Researcher: The target is a bacterial DUF4280 domain-containing protein: MANYLTTTSTILCPHGGRANLLTSNTKVFANGSPILLASDIHTVIGCPFTLPNGKPSPCIRIEWSAGSTQTSANSRAPLLKNSIGKCYNAENAIQGVAIIANSQMKASAL

The starting binder is a nanobody, numbered sequentially: QVQLQESGGGLVQPGGSLRLSCAASGSTSSIIQMGWYRQVPGKERELVATITYNGITYFADSARGRFTISRGNAKNTVYLQMNNLKPEDTAVYYCWSVSYSSRGALTWGQGTQVTVSS

Predicted complex (target, then binder):
């Protein structure tokens, strides 16, 4: 029942770009790695996405909704394997929902 | 803008199969990703499968190898084929779509119940 996402998790955009999992959290760890927070903004590199009209539109960042929190304003909520990340391009247009490929197996959210 | 209609849910025995459908209407030419989430009551939604407009798919670990996702001929319908169903697959399954726009447009359907029990 390990549900926390950490700096060692694997998070991708739906097009294969890889998220850089920096976090402002310096205090809470799962299996030796800092957990990620809903307030973190994760940059995406390597996304090859083009729109149907052929225009390049790569994902450059993921913004998280705090799907497990009881309020929309709780920015310190931990990210979980069931969190919803919206991938955005440089013009702030949504490009898709992020893919959480692995999660931390030894810890769970409270 | 985009409206989603799910169908195909129901009651099935363990080991059985179901095929869910999600038909999109409205401004469907801007859809760049569709997929399925599921939710057990009292728990958070979890991703099941996604497909991009150009056919790139992803499956959650719990679904990989048992489920497939595809789009219909007009690309306005997405299908989730669920094989070898298990009691832990019991949930409400929600279709969703992402449309390209500067303000973002993630749209959810109303959900369809899948129940796997003997």
């Amino acid at each position: 029942m390990a549900n926390y996402l950490t700096t060692t998790s694997t998070i991708l955009c739906p097009h294969g770009g890889r998220a850089n999992l920096l976090t402002s959290n310096t205090k809470v760890f799962a299996n030796g790695s800092p957990i990620l927070l809903a307030s973190d903004i994760h940059t995406v590199i390597g996304c090859p996405f083009t729109l149907p009209n052929g225009k390049p539109s790569p994902c450059i960042r993921i913004e998280w909704s705090a799907g497990s929190t009881q309020t929309s304003a709780n920015s310190r909520a931990p990210l979980l394997k069931n969190s919803i990340g919206k991938c955005y391009n440089a013009e702030n247009a949504i490009q898709g929902v992020a893919i959480i490929a692995n999660s931390q197996m030894k810890a769970s959210a409270l | 803008q985009v409206q989603l209609q799910e169908s195909g849910g129901g009651l099935v025995q363990p080991g059985g199969s179901l095929r869910l459908s999600c038909a999109a209407s409205g401004s469907t030419s801007s859809i760049i990703q569709m997929g399925w989430y599921r939710q057990v009551p009292g728990k958070e939604r979890e991703l099941v499968a996604t497909i991009t407009y150009n056919g790139i798919t992803y499956f959650a670990d719990s679904a990989r190898g048992r489920f497939t996702i595809s789009r219909g001929n007009a690309k306005n319908t997405v299908y989730l084929q669920m094989n070898n169903l298990k009691p832990e697959d019991t949930a409400v399954y929600y279709c969703w779509s992402v449309s390209y726009s500067s303000r973002g447009a993630l749209t959810w359907g109303q959900g369809t119940q899948v129940t796997v029990s003997s």

Modeller: Every structure and outcome here is a computed prediction, with no binding measurements behind it.

Researcher: What does the replacement Y58D, in the binder's CDR2, do?

Modeller: It scores below the starting design, which remains our template. Tyr58 rests against target Ile99 and hydrogen-bonds to the backbone of target Ile100. Aspartate cannot be placed reliably, but a short, charged group probably suits this nonpolar surface poorly.

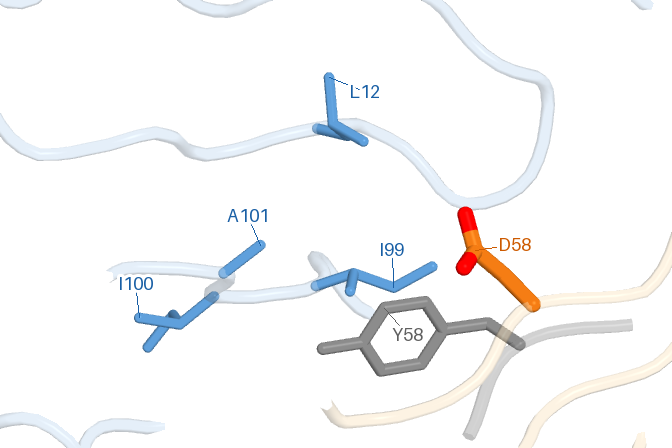
Y58D near target Leu12, Ile99 and Ile100, with the old side chain gray, the new one orange and target residues blue. Dashes in these pictures mark polar contacts in a single prediction; only those that persist from model to model count as bonds in the text.

Researcher: And W96M, in CDR3?

Modeller: This candidate comes out ahead in the prediction and becomes the template. Both side chains touch target Val97, so the contacts leave the gain unexplained, though flexible methionine may fit more easily. Elsewhere, binder Tyr58 loses its hydrogen bond and reaches target Leu12.

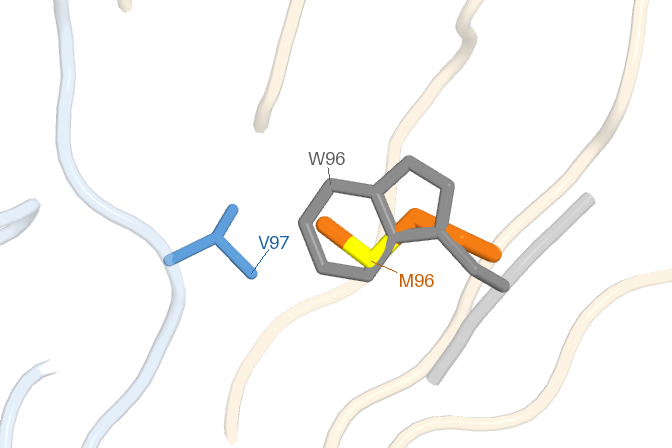
W96M beside target Val97.

Researcher: What about I56D, in CDR2?

Modeller: It is predicted to be deleterious. Ile56 grazes target Pro14 and His15, while aspartate keeps no consistent contact. Even that light nonpolar cover may matter, and a new hydrogen bond from binder Asp61 to target Asn102 does not compensate.

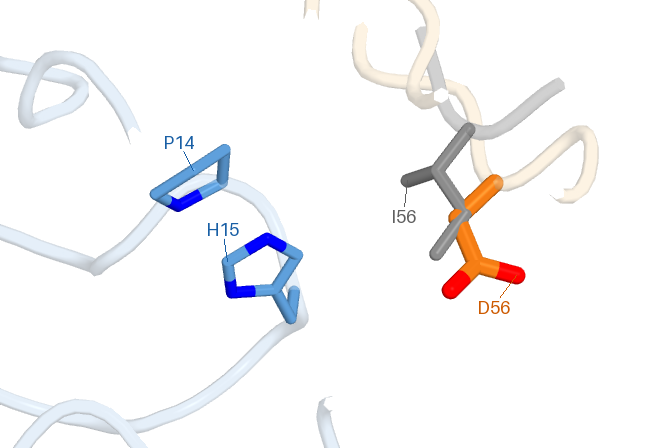
I56D near target Pro14 and His15.

Researcher: How does A105G, in CDR3, fare?

Modeller: It is predicted to be neutral, so Ala105 stays. Either residue only brushes target Ile94, suggesting the methyl group adds little. Binder Tyr100 gains a hydrogen bond to target Asn89 without evident benefit.

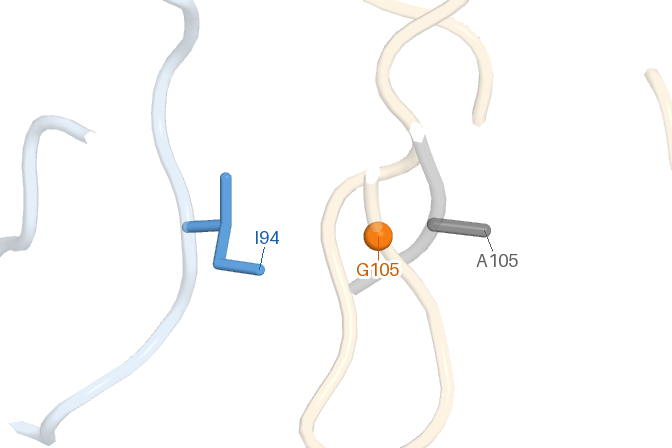
A105G near target Ile94.

Researcher: What happens with Y58V?

Modeller: That scores far below the template. Tyr58 now spans target Leu12, Pro14 and Ile99, and valine retains only Ile99. Being nonpolar seems insufficient without the ring's reach.

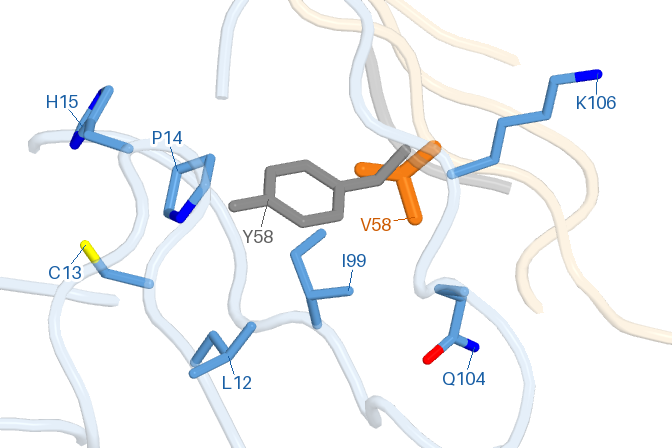
Y58V with target Leu12, Pro14, Ile99 and neighbors.

Researcher: And Y53F, also in CDR2?

Modeller: It comes out behind in the prediction. Phenylalanine still lies against target Phe49 and Pro52, but lacks the hydroxyl and loses tyrosine's hydrogen bonds to the backbone of target Thr50 and Leu51. This loop appears to reward a polar group on the ring.

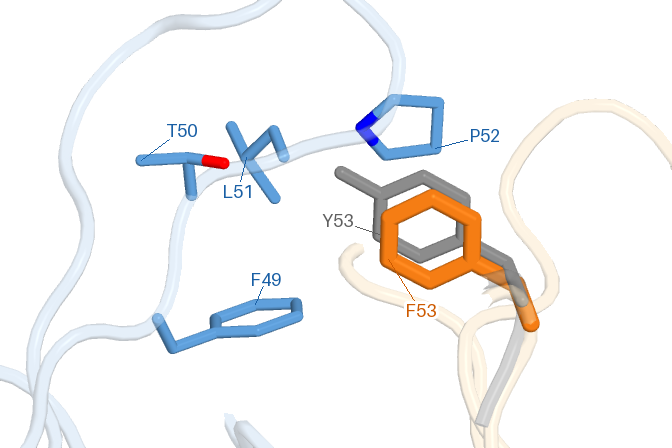
Y53F with target Phe49, Thr50, Leu51 and Pro52.

Researcher: How about Y53W?

Modeller: It scores level with the template, so we keep tyrosine. Tryptophan covers target Phe49, Leu51 and Pro52 and preserves the bond to the Thr50 backbone, though not to Leu51. An aromatic ring with a hydrogen-bond donor seems to be what counts.

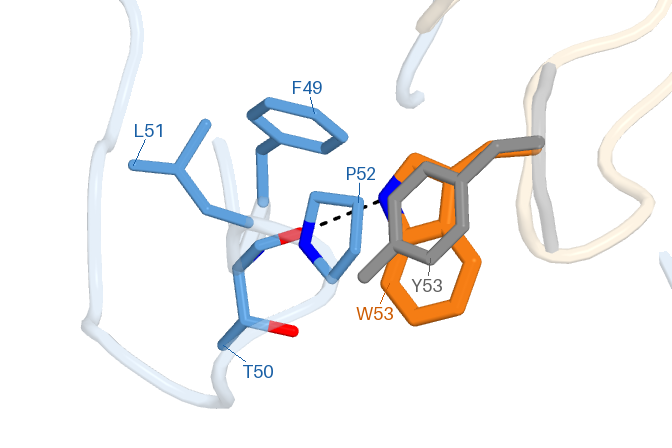
Y53W with target Phe49, Thr50, Leu51 and Pro52.

Researcher: What does Y100V do in CDR3?

Modeller: The replacement is predicted to be deleterious. Tyr100 sits against target Leu51, Ala93 and Gln95, whereas valine merely skims Leu51 and Ile94. It is probably too short to fill that space.

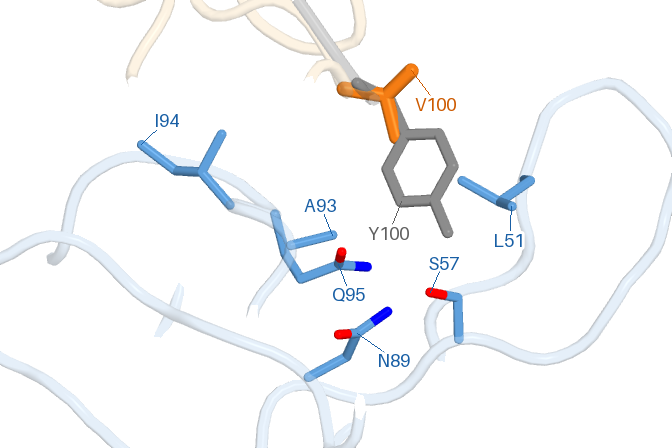
Y100V among target Leu51, Ala93, Ile94 and Gln95.

Researcher: And Y58I?

Modeller: This candidate scores below the template. Isoleucine keeps target Pro14 and Ile99 and exchanges Leu12 for Met105. It covers more than valine and costs less, but apparently cannot match tyrosine's flat ring or hydroxyl.

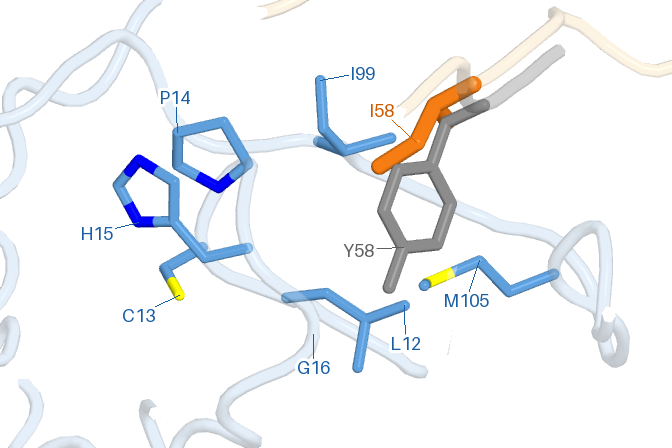
Y58I with target Leu12, Pro14, Ile99 and Met105.

Researcher: What about S102E, in CDR3?

Modeller: It comes out even in the prediction, and the template stands. Like serine, glutamate has only glancing contact with target Asn92 and Ala93, so its charge seems to be tolerated without finding a partner.

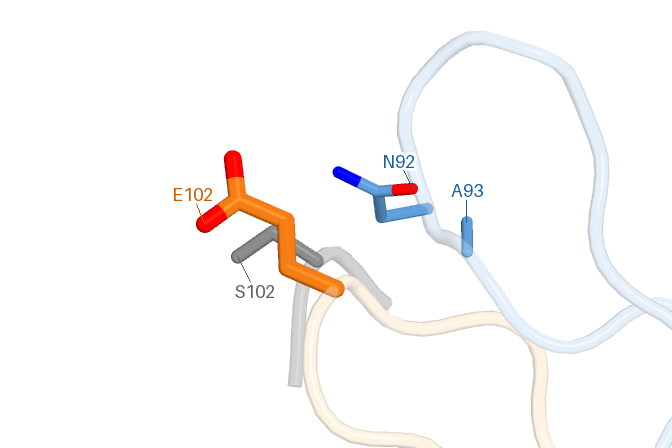
S102E near target Asn92 and Ala93.

Researcher: How does Y53D compare?

Modeller: It falls far behind in the prediction. Tyrosine's packing on target Phe49 and Pro52 and its bonds to the loop backbone give way to an aspartate with no dependable position. Plausibly, a carboxylate can neither replace the ring nor donate a hydrogen bond.

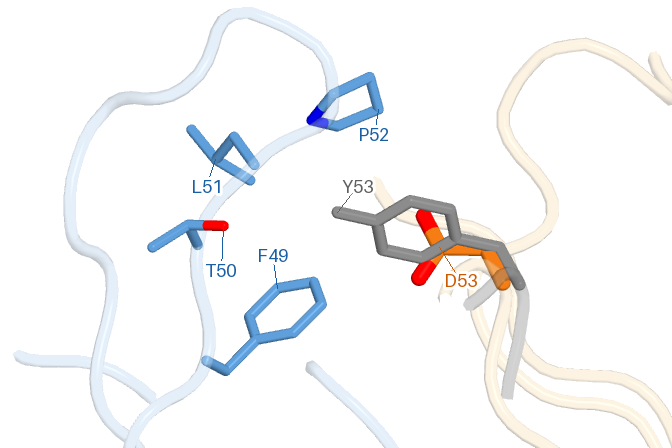
Y53D near target Phe49, Thr50, Leu51 and Pro52.

Researcher: And S102N?

Modeller: It scores far above the template and takes its place. Asparagine itself only grazes target Glu91, along with the Asn92 and Ala93 that serine brushes. However, binder Arg103 gains a backbone-to-backbone hydrogen bond with target Asn92. Binder Asp61 also bonds to target Asn102, and binder Tyr100 to target Asn89, though both bonds also appear in candidates that do not improve. Asparagine may favor a CDR3 turn that aligns the backbones, as serine and glutamate apparently do not.

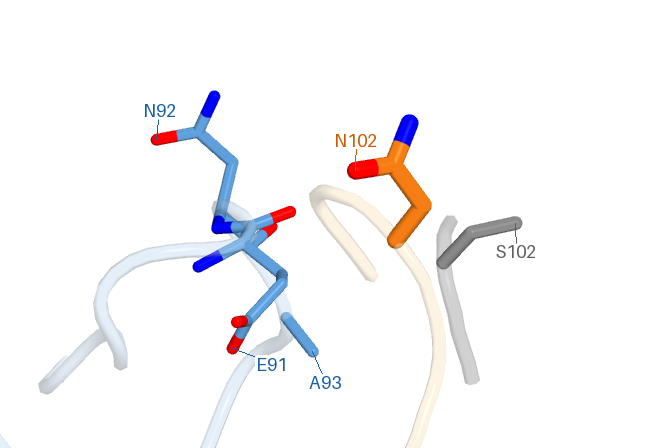
S102N near target Glu91, Asn92 and Ala93.

Researcher: What does M96I do?

Modeller: It is predicted to be strongly deleterious. Isoleucine still touches target Val97, but hydrogen bonds vanish further along CDR3: binder Tyr100 to target Asn89, and the backbone links from binder Ser101 to target Ile94 and binder Arg103 to target Asn92. Branching near the backbone, which methionine and tryptophan both lack, may displace the loop.

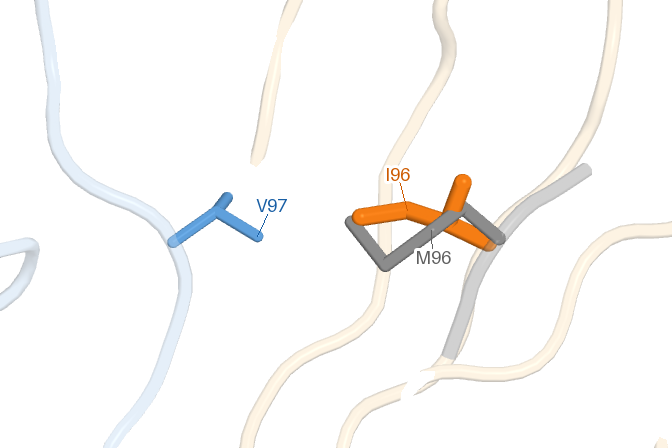
M96I beside target Val97.

Researcher: And L106N, in CDR3?

Modeller: The candidate scores far below the template. Leu106 presses against target Val97, while asparagine only skims Val97, Lys86 and Ile94. Binder Arg103 also loses its backbone bond to target Asn92, so leucine probably serves as a hydrophobic anchor for the loop.

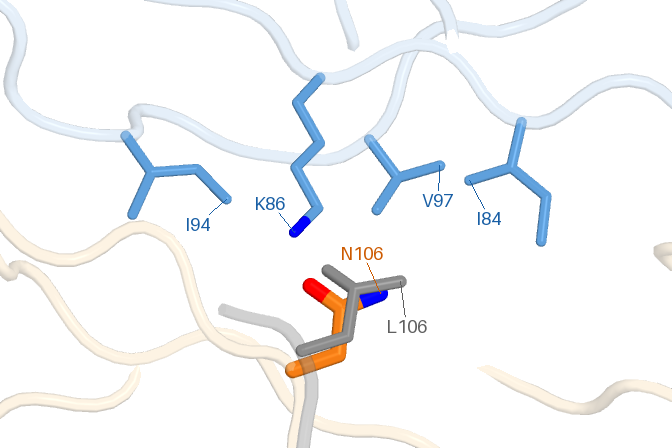
L106N among target Ile84, Lys86, Ile94 and Val97.

Researcher: What about Q33E, in CDR1?

Modeller: It is predicted to be neutral, and Gln33 stays. Glutamate gives up target Gly96 but keeps the contact with Pro14 and the hydrogen bond to the Val97 backbone. Both side chains can accept such a bond, which may explain the tolerance.

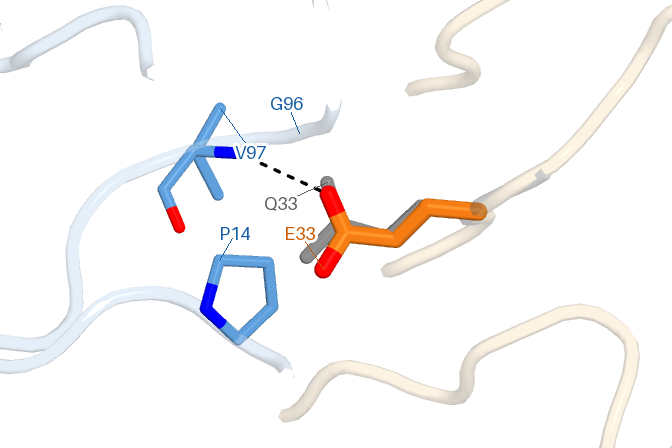
Q33E with target Pro14, Gly96 and Val97.

Researcher: How does R103N, in CDR3, fare?

Modeller: It comes out far behind in the prediction. Despite the like charge of target Arg61 nearby, binder Arg103 forms a salt bridge with target Glu63, lies against Tyr88 and pairs backbones with Asn92. Asparagine holds none of these, presumably lacking the length and charge. A new backbone bond from binder Gly104 to target Lys86 does not make up the loss.

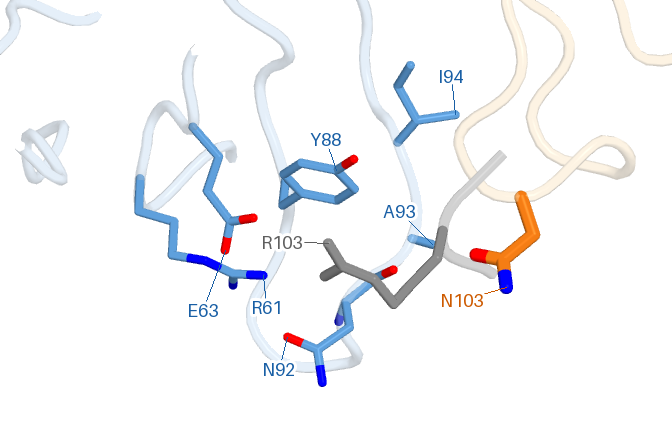
R103N with target Arg61, Glu63, Tyr88 and Asn92.

Researcher: And S99G, in CDR3?

Modeller: It scores far below the template. Serine and glycine alike hardly touch target Ile94, so direct contact does not explain this. Binder Leu106 gains contact with target Lys86, but binder Arg103 loses its backbone bond to target Asn92. Glycine's flexibility may unsettle the loop.

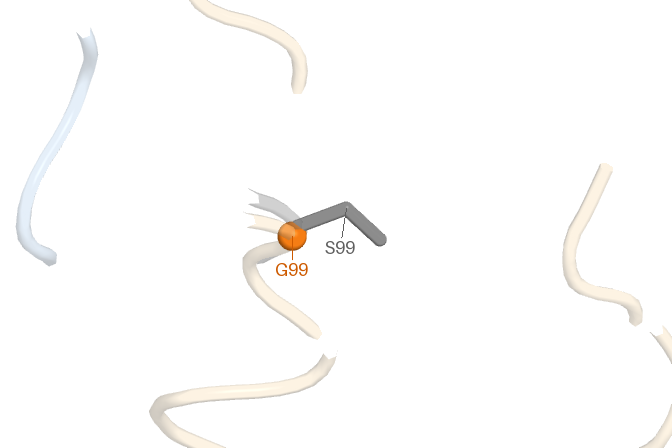
Close-up of S99G.

Researcher: Which design is best overall?

Modeller: The one carrying W96M and S102N, which scores far above the start and has a confidently predicted interface: QVQLQESGGGLVQPGGSLRLSCAASGSTSSIIQMGWYRQVPGKERELVATITYNGITYFADSARGRFTISRGNAKNTVYLQMNNLKPEDTAVYYCMSVSYSNRGALTWGQGTQVTVSS

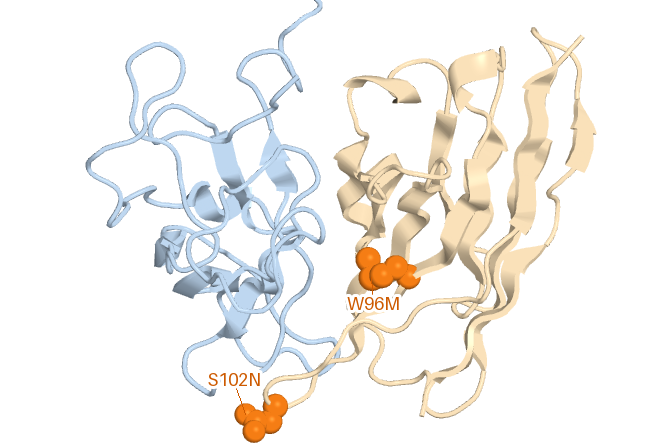
The final complex, with the target pale blue, the binder pale orange and side chains that differ from the start as orange spheres.

Researcher: What does this target want from a binder?

Modeller: The predictions favor a CDR3 shaped to pair backbones with target Asn92 and Ile94. Binder Asn102 and Ser99 seem to support that shape, while flexible Met96 and hydrophobic Leu106 cover target Val97. Binder Arg103 supplies a long, positive side chain for target Glu63 and Tyr88.

They also favor large aromatics: tyrosine or tryptophan at binder position 53 for the target's Phe49 to Pro52 loop, Tyr58 over target Ile99, and Tyr100 against target Leu51 and Ala93. Binder position 33 takes glutamine or glutamate to bond with the target's Val97 backbone. Binder Ile32, Tyr37, Val98 and Trp108 add packing, though their importance is untested.

In the binder, the predictions argue against aspartate at 53, 56 or 58, losing the donor at 53, and smaller aliphatic residues at 58 or 100. They strongly disfavor isoleucine at 96, glycine at 99 and asparagine at 103 or 106, each of which breaks the modelled backbone pairing with target Asn92.